# Reshaping a nanobody against a MIP18 family-like protein

The surface this nanobody covered on its target, a MIP18 family-like domain-containing protein from Bacteria candidate phyla, had three parts: a largely polar helix near the N-terminus, a central stretch bearing a tryptophan, and a methionine-rich helix near the C-terminus. All structures and outcomes here were computed, and no design was made or measured.

Target sequence: MRTEEEVIEILQMIIDPEVAMDIWTLGLVRKINIIDEKNICFVITYTSQMCPAGPAIQEAIRNEMLNIGFEHATIEVTFDPPWTMPEALKTMMGL

Starting nanobody: QVQLQESGGGLVQTGGSLRLSCKASGRTLRNFFVAWSRQAPGKQREFVASITVRVGRTYYSGSVKGRFTVSRDNAKETVYLQMNDLKPEDSAVYYCAALDVSGSDKYEEEDVYWGRGTQVTVSS

Modelled complex:
Amino acid sequence: MRTEEEVIEILQMIIDPEVAMDIWTLGLVRKINIIDEKNICFVITYTSQMCPAGPAIQEAIRNEMLNIGFEHATIEVTFDPPWTMPEALKTMMGL
Amino acid sequence: QVQLQESGGGLVQTGGSLRLSCKASGRTLRNFFVAWSRQAPGKQREFVASITVRVGRTYYSGSVKGRFTVSRDNAKETVYLQMNDLKPEDSAVYYCAALDVSGSDKYEEEDVYWGRGTQVTVSS
């Protein structure tokens, strides 16, 4: 069965084109639930409610989960609470 | 706990090159986001470059893109900043900083580990 660490590594390869940084480091992935060897669920958010890259981000997640052996990847999107840039990243990146 | 030590700074002529090192002790950097920043006298600290160590993903400020390269050596627990075509405006104290990004927790400013810095001076 895949580990959460293996999933996180893949999420670090998926870029939010609006910020040009990976979705994991940005804090866009709020929950990973590996149900079994074939089923995984995510709760994610976006930098804004009107994110035009949203469908592409979801497709990238689904495709990468299939590539590592899952049969189903379910994605829930939430804006509660709204996303804000993590304070640590602001400090490190001058944002 | 992780402790960061920068090294490799010094005096160099315009157009020269330097390689900075950020060596970690206490913990492996595998799950860390590592960034270089710099601060010149009388100026605010500014971002230079970063790397997500696990996957090797790098990011550069516009002022250094094409001239500087971040890399890693996981066996030595070290992140490097290769600085080429140096200019007087690159003169600053360079700091490395590290943030453990292995968890889904919200990352606060207090979670960042900082090195003490290394001086880079580029003469005309």

Residues are numbered sequentially along each chain, without an antibody numbering scheme. Every mutation was made in the nanobody, and each round was compared with the working design, the best up to that point.

## Around the C-terminal helix

Round 1 tried Val34Ile in CDR1 and ranked about the same as the start. Valine had only grazed target Met92, and isoleucine made no lasting contact, so the extra methyl group seemed to offer the interface nothing.

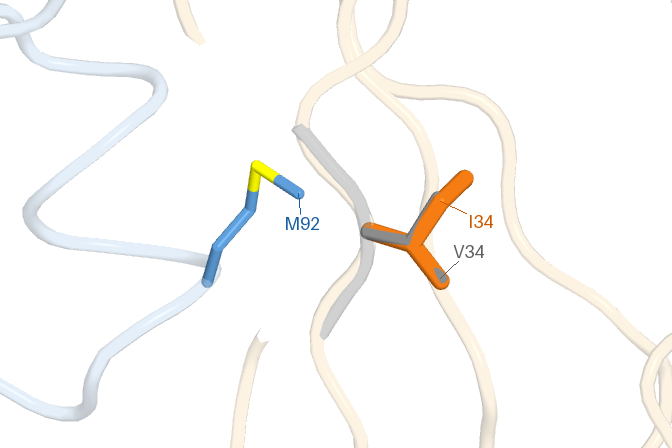
Val34Ile near target Met92, with the old side chain gray, the new one orange and target residues blue. Dashes in these pictures mark polar contacts in a single prediction; the text goes by what most predictions agree on, which may be fewer bonds.

Thr52Ser + Tyr107Ile, in round 2, ranked far worse. In CDR2, serine formed a hydrogen bond to target Asp22, which threonine had merely brushed. In CDR3, Tyr107 had rested on target Pro86 and made backbone hydrogen bonds with target Glu87 and Ala88, whereas isoleucine kept none of these contacts. That loss was a plausible cause, though the two mutations were not separated.

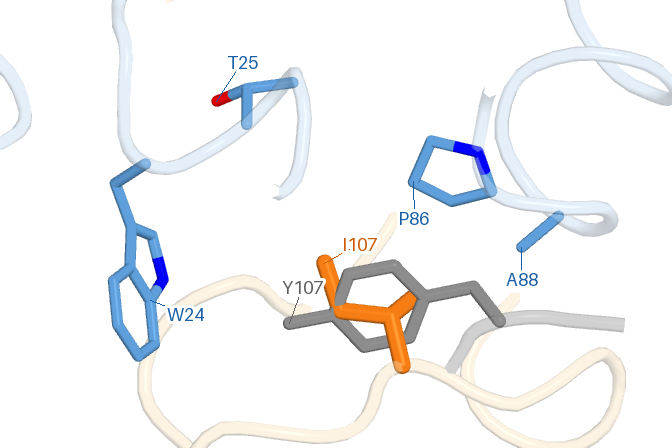
Tyr107Ile with target Trp24, Thr25, Pro86 and Ala88.

Round 3 combined Phe33Trp + Leu99Asn, and the design ranked far worse. Tryptophan kept the CDR1 phenylalanine's contacts with target Thr25, Leu89, Met92 and Met93, and added Met21. In CDR3, Leu99 had lain against target Ala88 and Met92, but asparagine reached only Met92. Either the bulkier ring or a polar amide on this greasy surface could have been responsible.

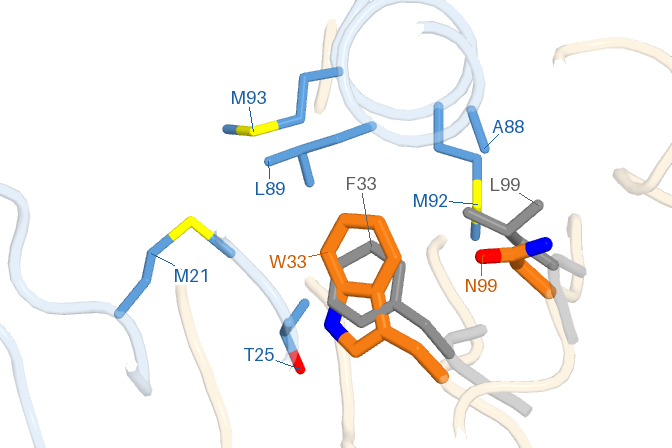
Phe33Trp + Leu99Asn with target Met21, Thr25, Ala88, Leu89, Met92 and Met93.

Leu99Asp alone also ranked far worse in round 4. Aspartate still touched target Ala88 and Met92, but nanobody Tyr107 lost its backbone hydrogen bonds. A carboxylate gives up favorable contacts with water when pressed against nonpolar side chains, which probably explained the drop.

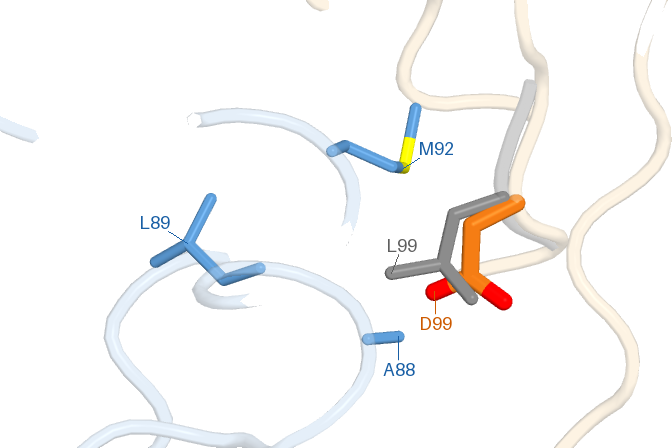
Leu99Asp with target Ala88, Leu89 and Met92.

With Phe33Ser, round 5 ranked worse. The ring had spanned target Thr25, Leu89, Met92 and Met93, while the small, polar serine scarcely reached Met92. This hydrophobic patch apparently needed a larger side chain to cover it.

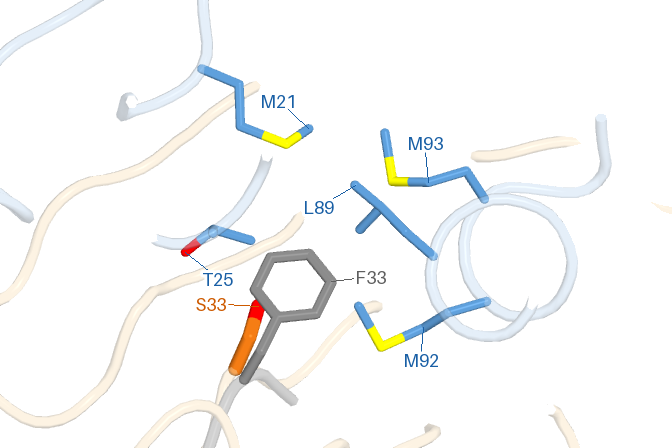
Phe33Ser with target Met21, Thr25, Leu89, Met92 and Met93.

Round 6 introduced Val112Ile in CDR3, which ranked better and became the working design. Isoleucine retained valine's contacts with target Ala88 and Met92 and extended to Thr91, which also gained a hydrogen bond with nanobody Glu109. The added methyl group likely filled spare room along the helix.

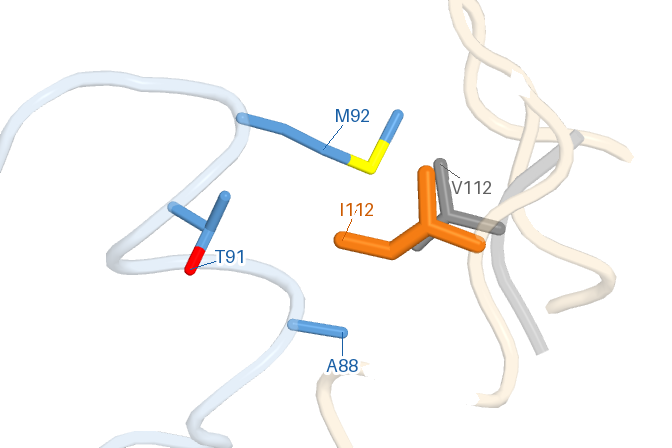
Val112Ile with target Ala88, Thr91 and Met92.

## CDR3 and the neighboring loops

Gly103Pro left the ranking essentially unchanged in round 7 and was not kept. Both residues only skimmed target Trp24. Proline restricts the backbone far more than glycine does, but this part of CDR3 seemed to accept it without benefit.

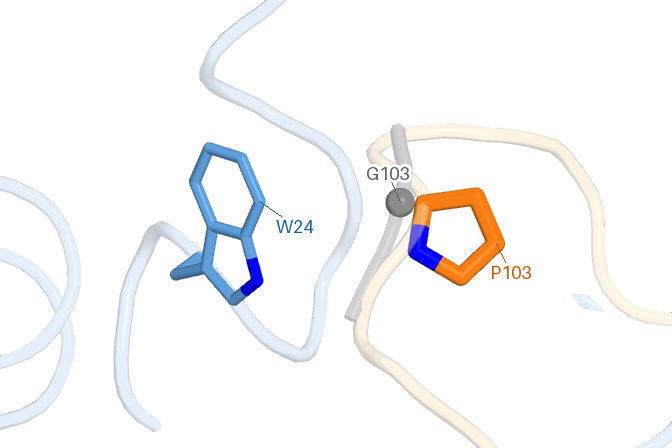
Gly103Pro beside target Trp24.

In round 8, Arg54Gly + Leu99Ile ranked worse. Arg54 in CDR2 had formed a salt bridge with target Glu5 and leaned on Glu9, while glycine made no steady contact. Nanobody Arg30 lost its own bridge to target Glu5, and Ile99 touched target Met92 but not Ala88. Removing a positive charge beside an acidic helix was a reasonable suspect, although both mutations cost contacts.

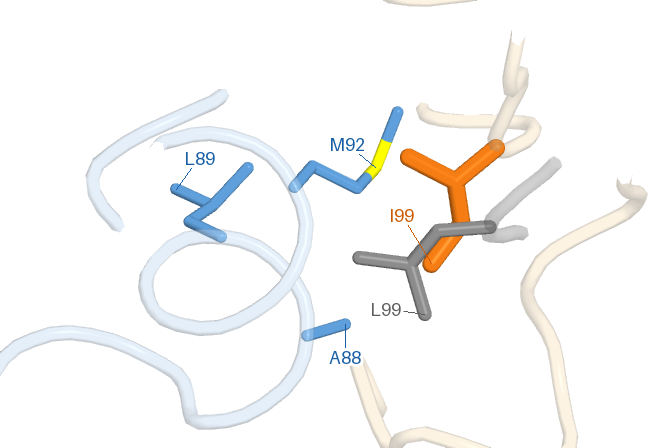
Leu99Ile with target Ala88, Leu89 and Met92.

Round 9 tested Ile112Met, which ranked level with the working design, so isoleucine stayed. Methionine covered the same target residues, Ala88, Thr91 and Met92, suggesting that hydrophobic reach mattered more than exact shape. Elsewhere, nanobody Asp105 gained a salt bridge to target Arg30, while nanobody Tyr107 lost its backbone hydrogen bonds to target Glu87 and Ala88. Losing those bonds was therefore not always accompanied by a drop.

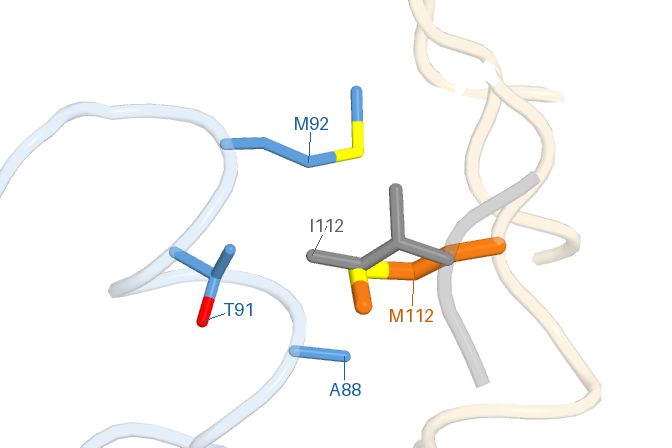
Ile112Met with target Ala88, Thr91 and Met92.

The pair Phe33Tyr + Tyr107Val ranked worse in round 10. Like phenylalanine, Tyr33 contacted target Met21, Leu89, Met92 and Met93, but it brought a hydroxyl to that nonpolar patch. Val107 touched target Pro86 and Ala88 without tyrosine's backbone hydrogen bonds. Either change could have carried the cost.

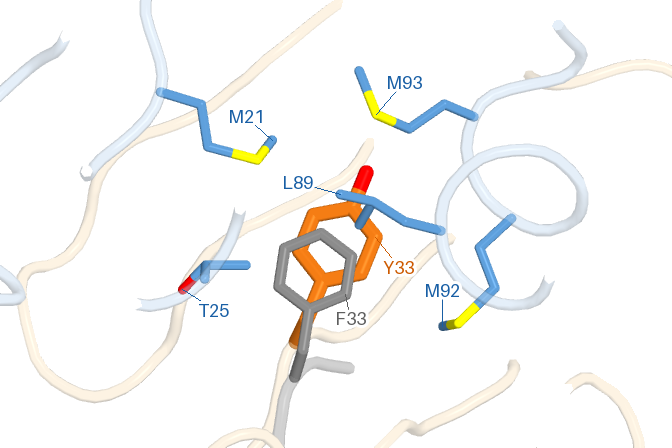
Phe33Tyr with target Met21, Thr25, Leu89, Met92 and Met93.

Round 11, Leu99Ile + Ser102Thr, ranked about the same and was set aside. This time isoleucine matched leucine's contacts with target Ala88 and Met92, and threonine, like serine, stayed at the fringe of target Ile8 and Trp24. Position 99 thus seemed to tolerate another aliphatic side chain, pointing toward Arg54Gly as the likelier problem in round 8.

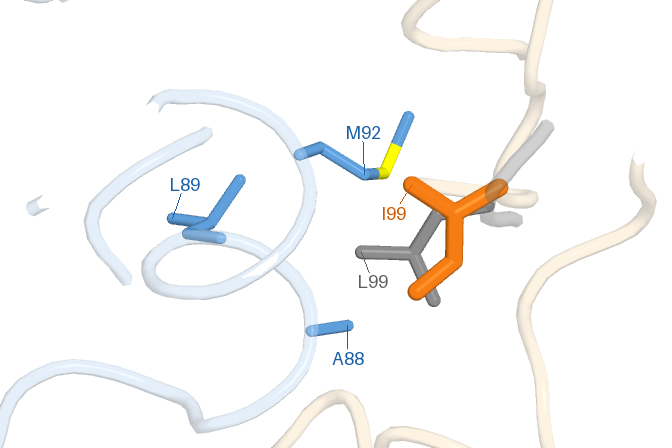
Leu99Ile in round 11, with target Ala88, Leu89 and Met92.

## The N-terminal helix and the central stretch

Thr52Lys ranked far worse in round 12. Threonine had barely met target Asp22 and Thr25, whereas lysine made a salt bridge with Asp22 and a hydrogen bond to Gln12. However, nanobody Val55 came away from target Gln12, nanobody Arg30 from target Glu5, and nanobody Tyr107 lost a backbone bond. The long, charged side chain may have disturbed more than its new bonds repaid.

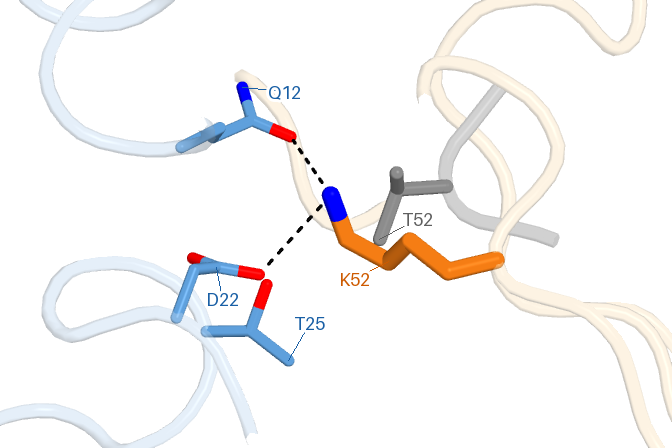
Thr52Lys with target Gln12, Asp22 and Thr25.

In round 13, the CDR2 mutation Val55Asp ranked far worse too. Valine had sat snugly on target Gln12, which aspartate hardly touched. A negative charge was probably also unwelcome near the glutamates of that helix.

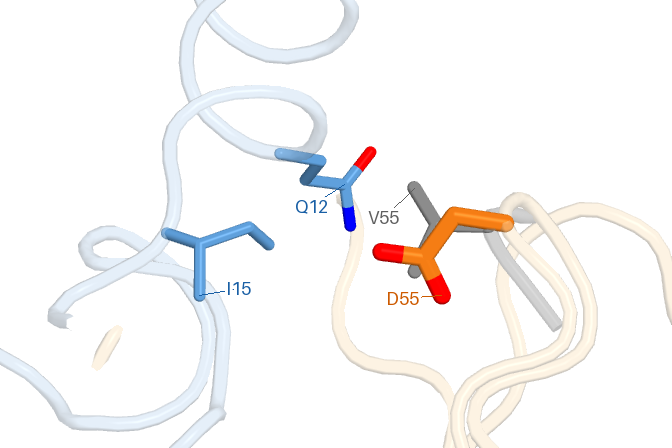
Val55Asp with target Gln12 and Ile15, the old nanobody overlaid on the new pose.

Round 14 brought Ser104Thr + Glu108Gly in CDR3 and ranked better, so both joined Ile112 in the working design. Threonine settled against target Trp24 and Arg30, which serine had only brushed. Position 108 remained marginal to target Glu87 and Ala88, but glycine removed a negative charge near Glu87. Closer packing, reduced repulsion or both could have helped.

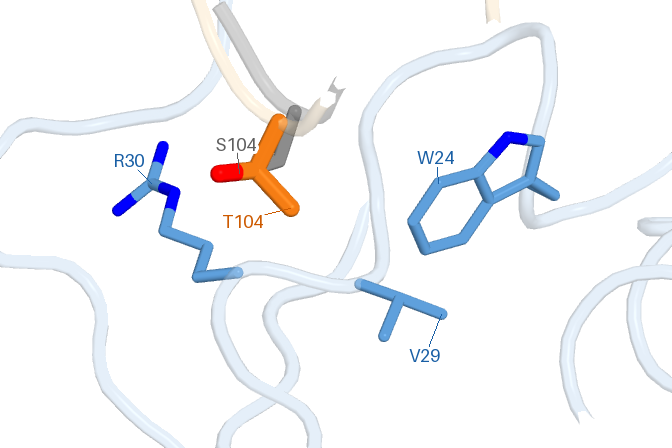
Ser104Thr with target Trp24, Val29 and Arg30.

Val55His, in round 15, ranked worse. Histidine preserved valine's contacts with target Glu9, Gln12 and Met13 and added a hydrogen bond to the Glu9 backbone. Yet nanobody Arg30 lost its bridge to target Glu5, and nanobody Tyr59 its bond to the backbone of target Asp22. Together with the aspartate result, this suggested a preference for a compact, nonpolar residue.

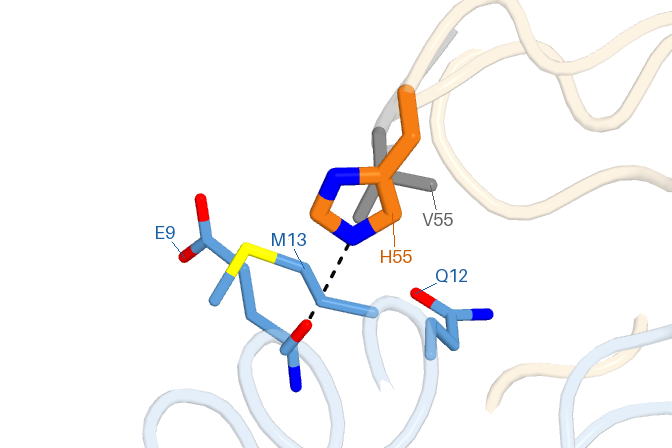
Val55His with target Glu9, Gln12 and Met13.

For Tyr107Trp + Ile112Pro in round 16, the ranking was far worse. Tryptophan kept target Pro86 and spread over Trp24, Thr25, Leu26 and Gly27, but the backbone bonds to Glu87 and Ala88 disappeared. Proline no longer reached target Thr91, and neither did nanobody Glu109. The pair may have distorted CDR3, and broader contact did not compensate.

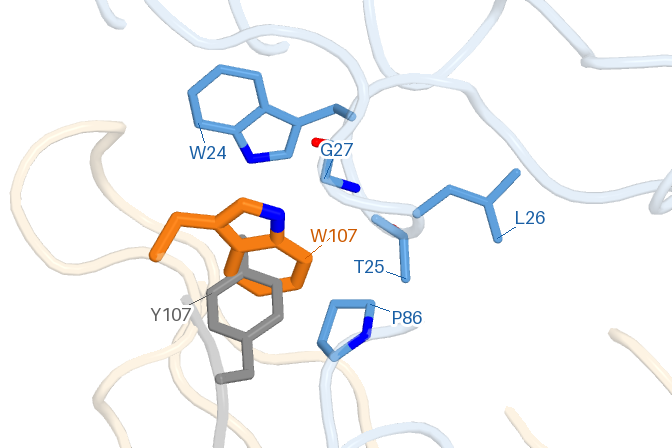
Tyr107Trp with target Trp24, Thr25, Leu26, Gly27 and Pro86, the old nanobody overlaid on the new pose.

Round 17 tried Thr52Val, which ranked better and was kept. Valine, nearly the same shape as threonine, made the same faint contacts with target Gln12, Asp22 and Thr25, so direct contacts did not explain the gain. Nearby, nanobody Arg30 formed a salt bridge with target Glu9 and nanobody Arg54 settled on target Gln12, although nanobody Tyr59 lost its bond to the Asp22 backbone.

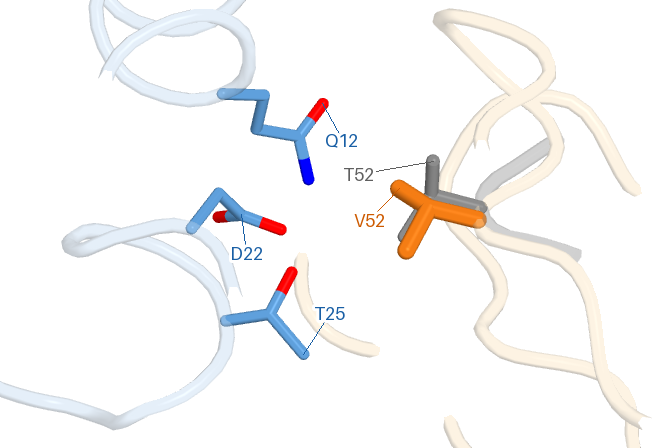
Thr52Val with target Gln12, Asp22 and Thr25.

## The interface as a whole

The best design carried Thr52Val + Ser104Thr + Glu108Gly + Val112Ile. It ranked far better than the start, and its interface was predicted with confidence.

Final nanobody: QVQLQESGGGLVQTGGSLRLSCKASGRTLRNFFVAWSRQAPGKQREFVASIVVRVGRTYYSGSVKGRFTVSRDNAKETVYLQMNDLKPEDSAVYYCAALDVSGTDKYGEEDIYWGRGTQVTVSS

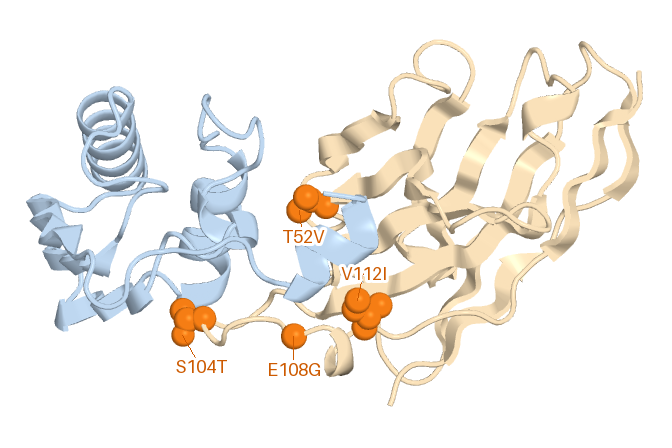
The final complex, with the target pale blue, the nanobody pale orange and the side chains that differ from the start as orange spheres.

On the target's C-terminal helix, the predictions favored hydrophobic cover for Ala88, Leu89, Thr91, Met92 and Met93. The nanobody supplied it with phenylalanine at 33, leucine or isoleucine at 99, and isoleucine or methionine at 112. Tyrosine at 107 lay on target Pro86, and every design replacing it ranked worse, though each carried a second mutation.

Along the N-terminal helix, the predictions favored arginines facing the acidic surface, as at nanobody positions 30 and 54, with compact valines at 52 and 55. Beside target Trp24 and Arg30 they favored threonine at 104, tested only together with glycine at 108.

The changes to avoid, on these predictions, were shrinking position 33 to serine, putting a charge at 52, 55 or 99, and placing histidine at 55. A new hydrogen bond or salt bridge was no guarantee of better predicted binding when neighboring contacts were lost with it.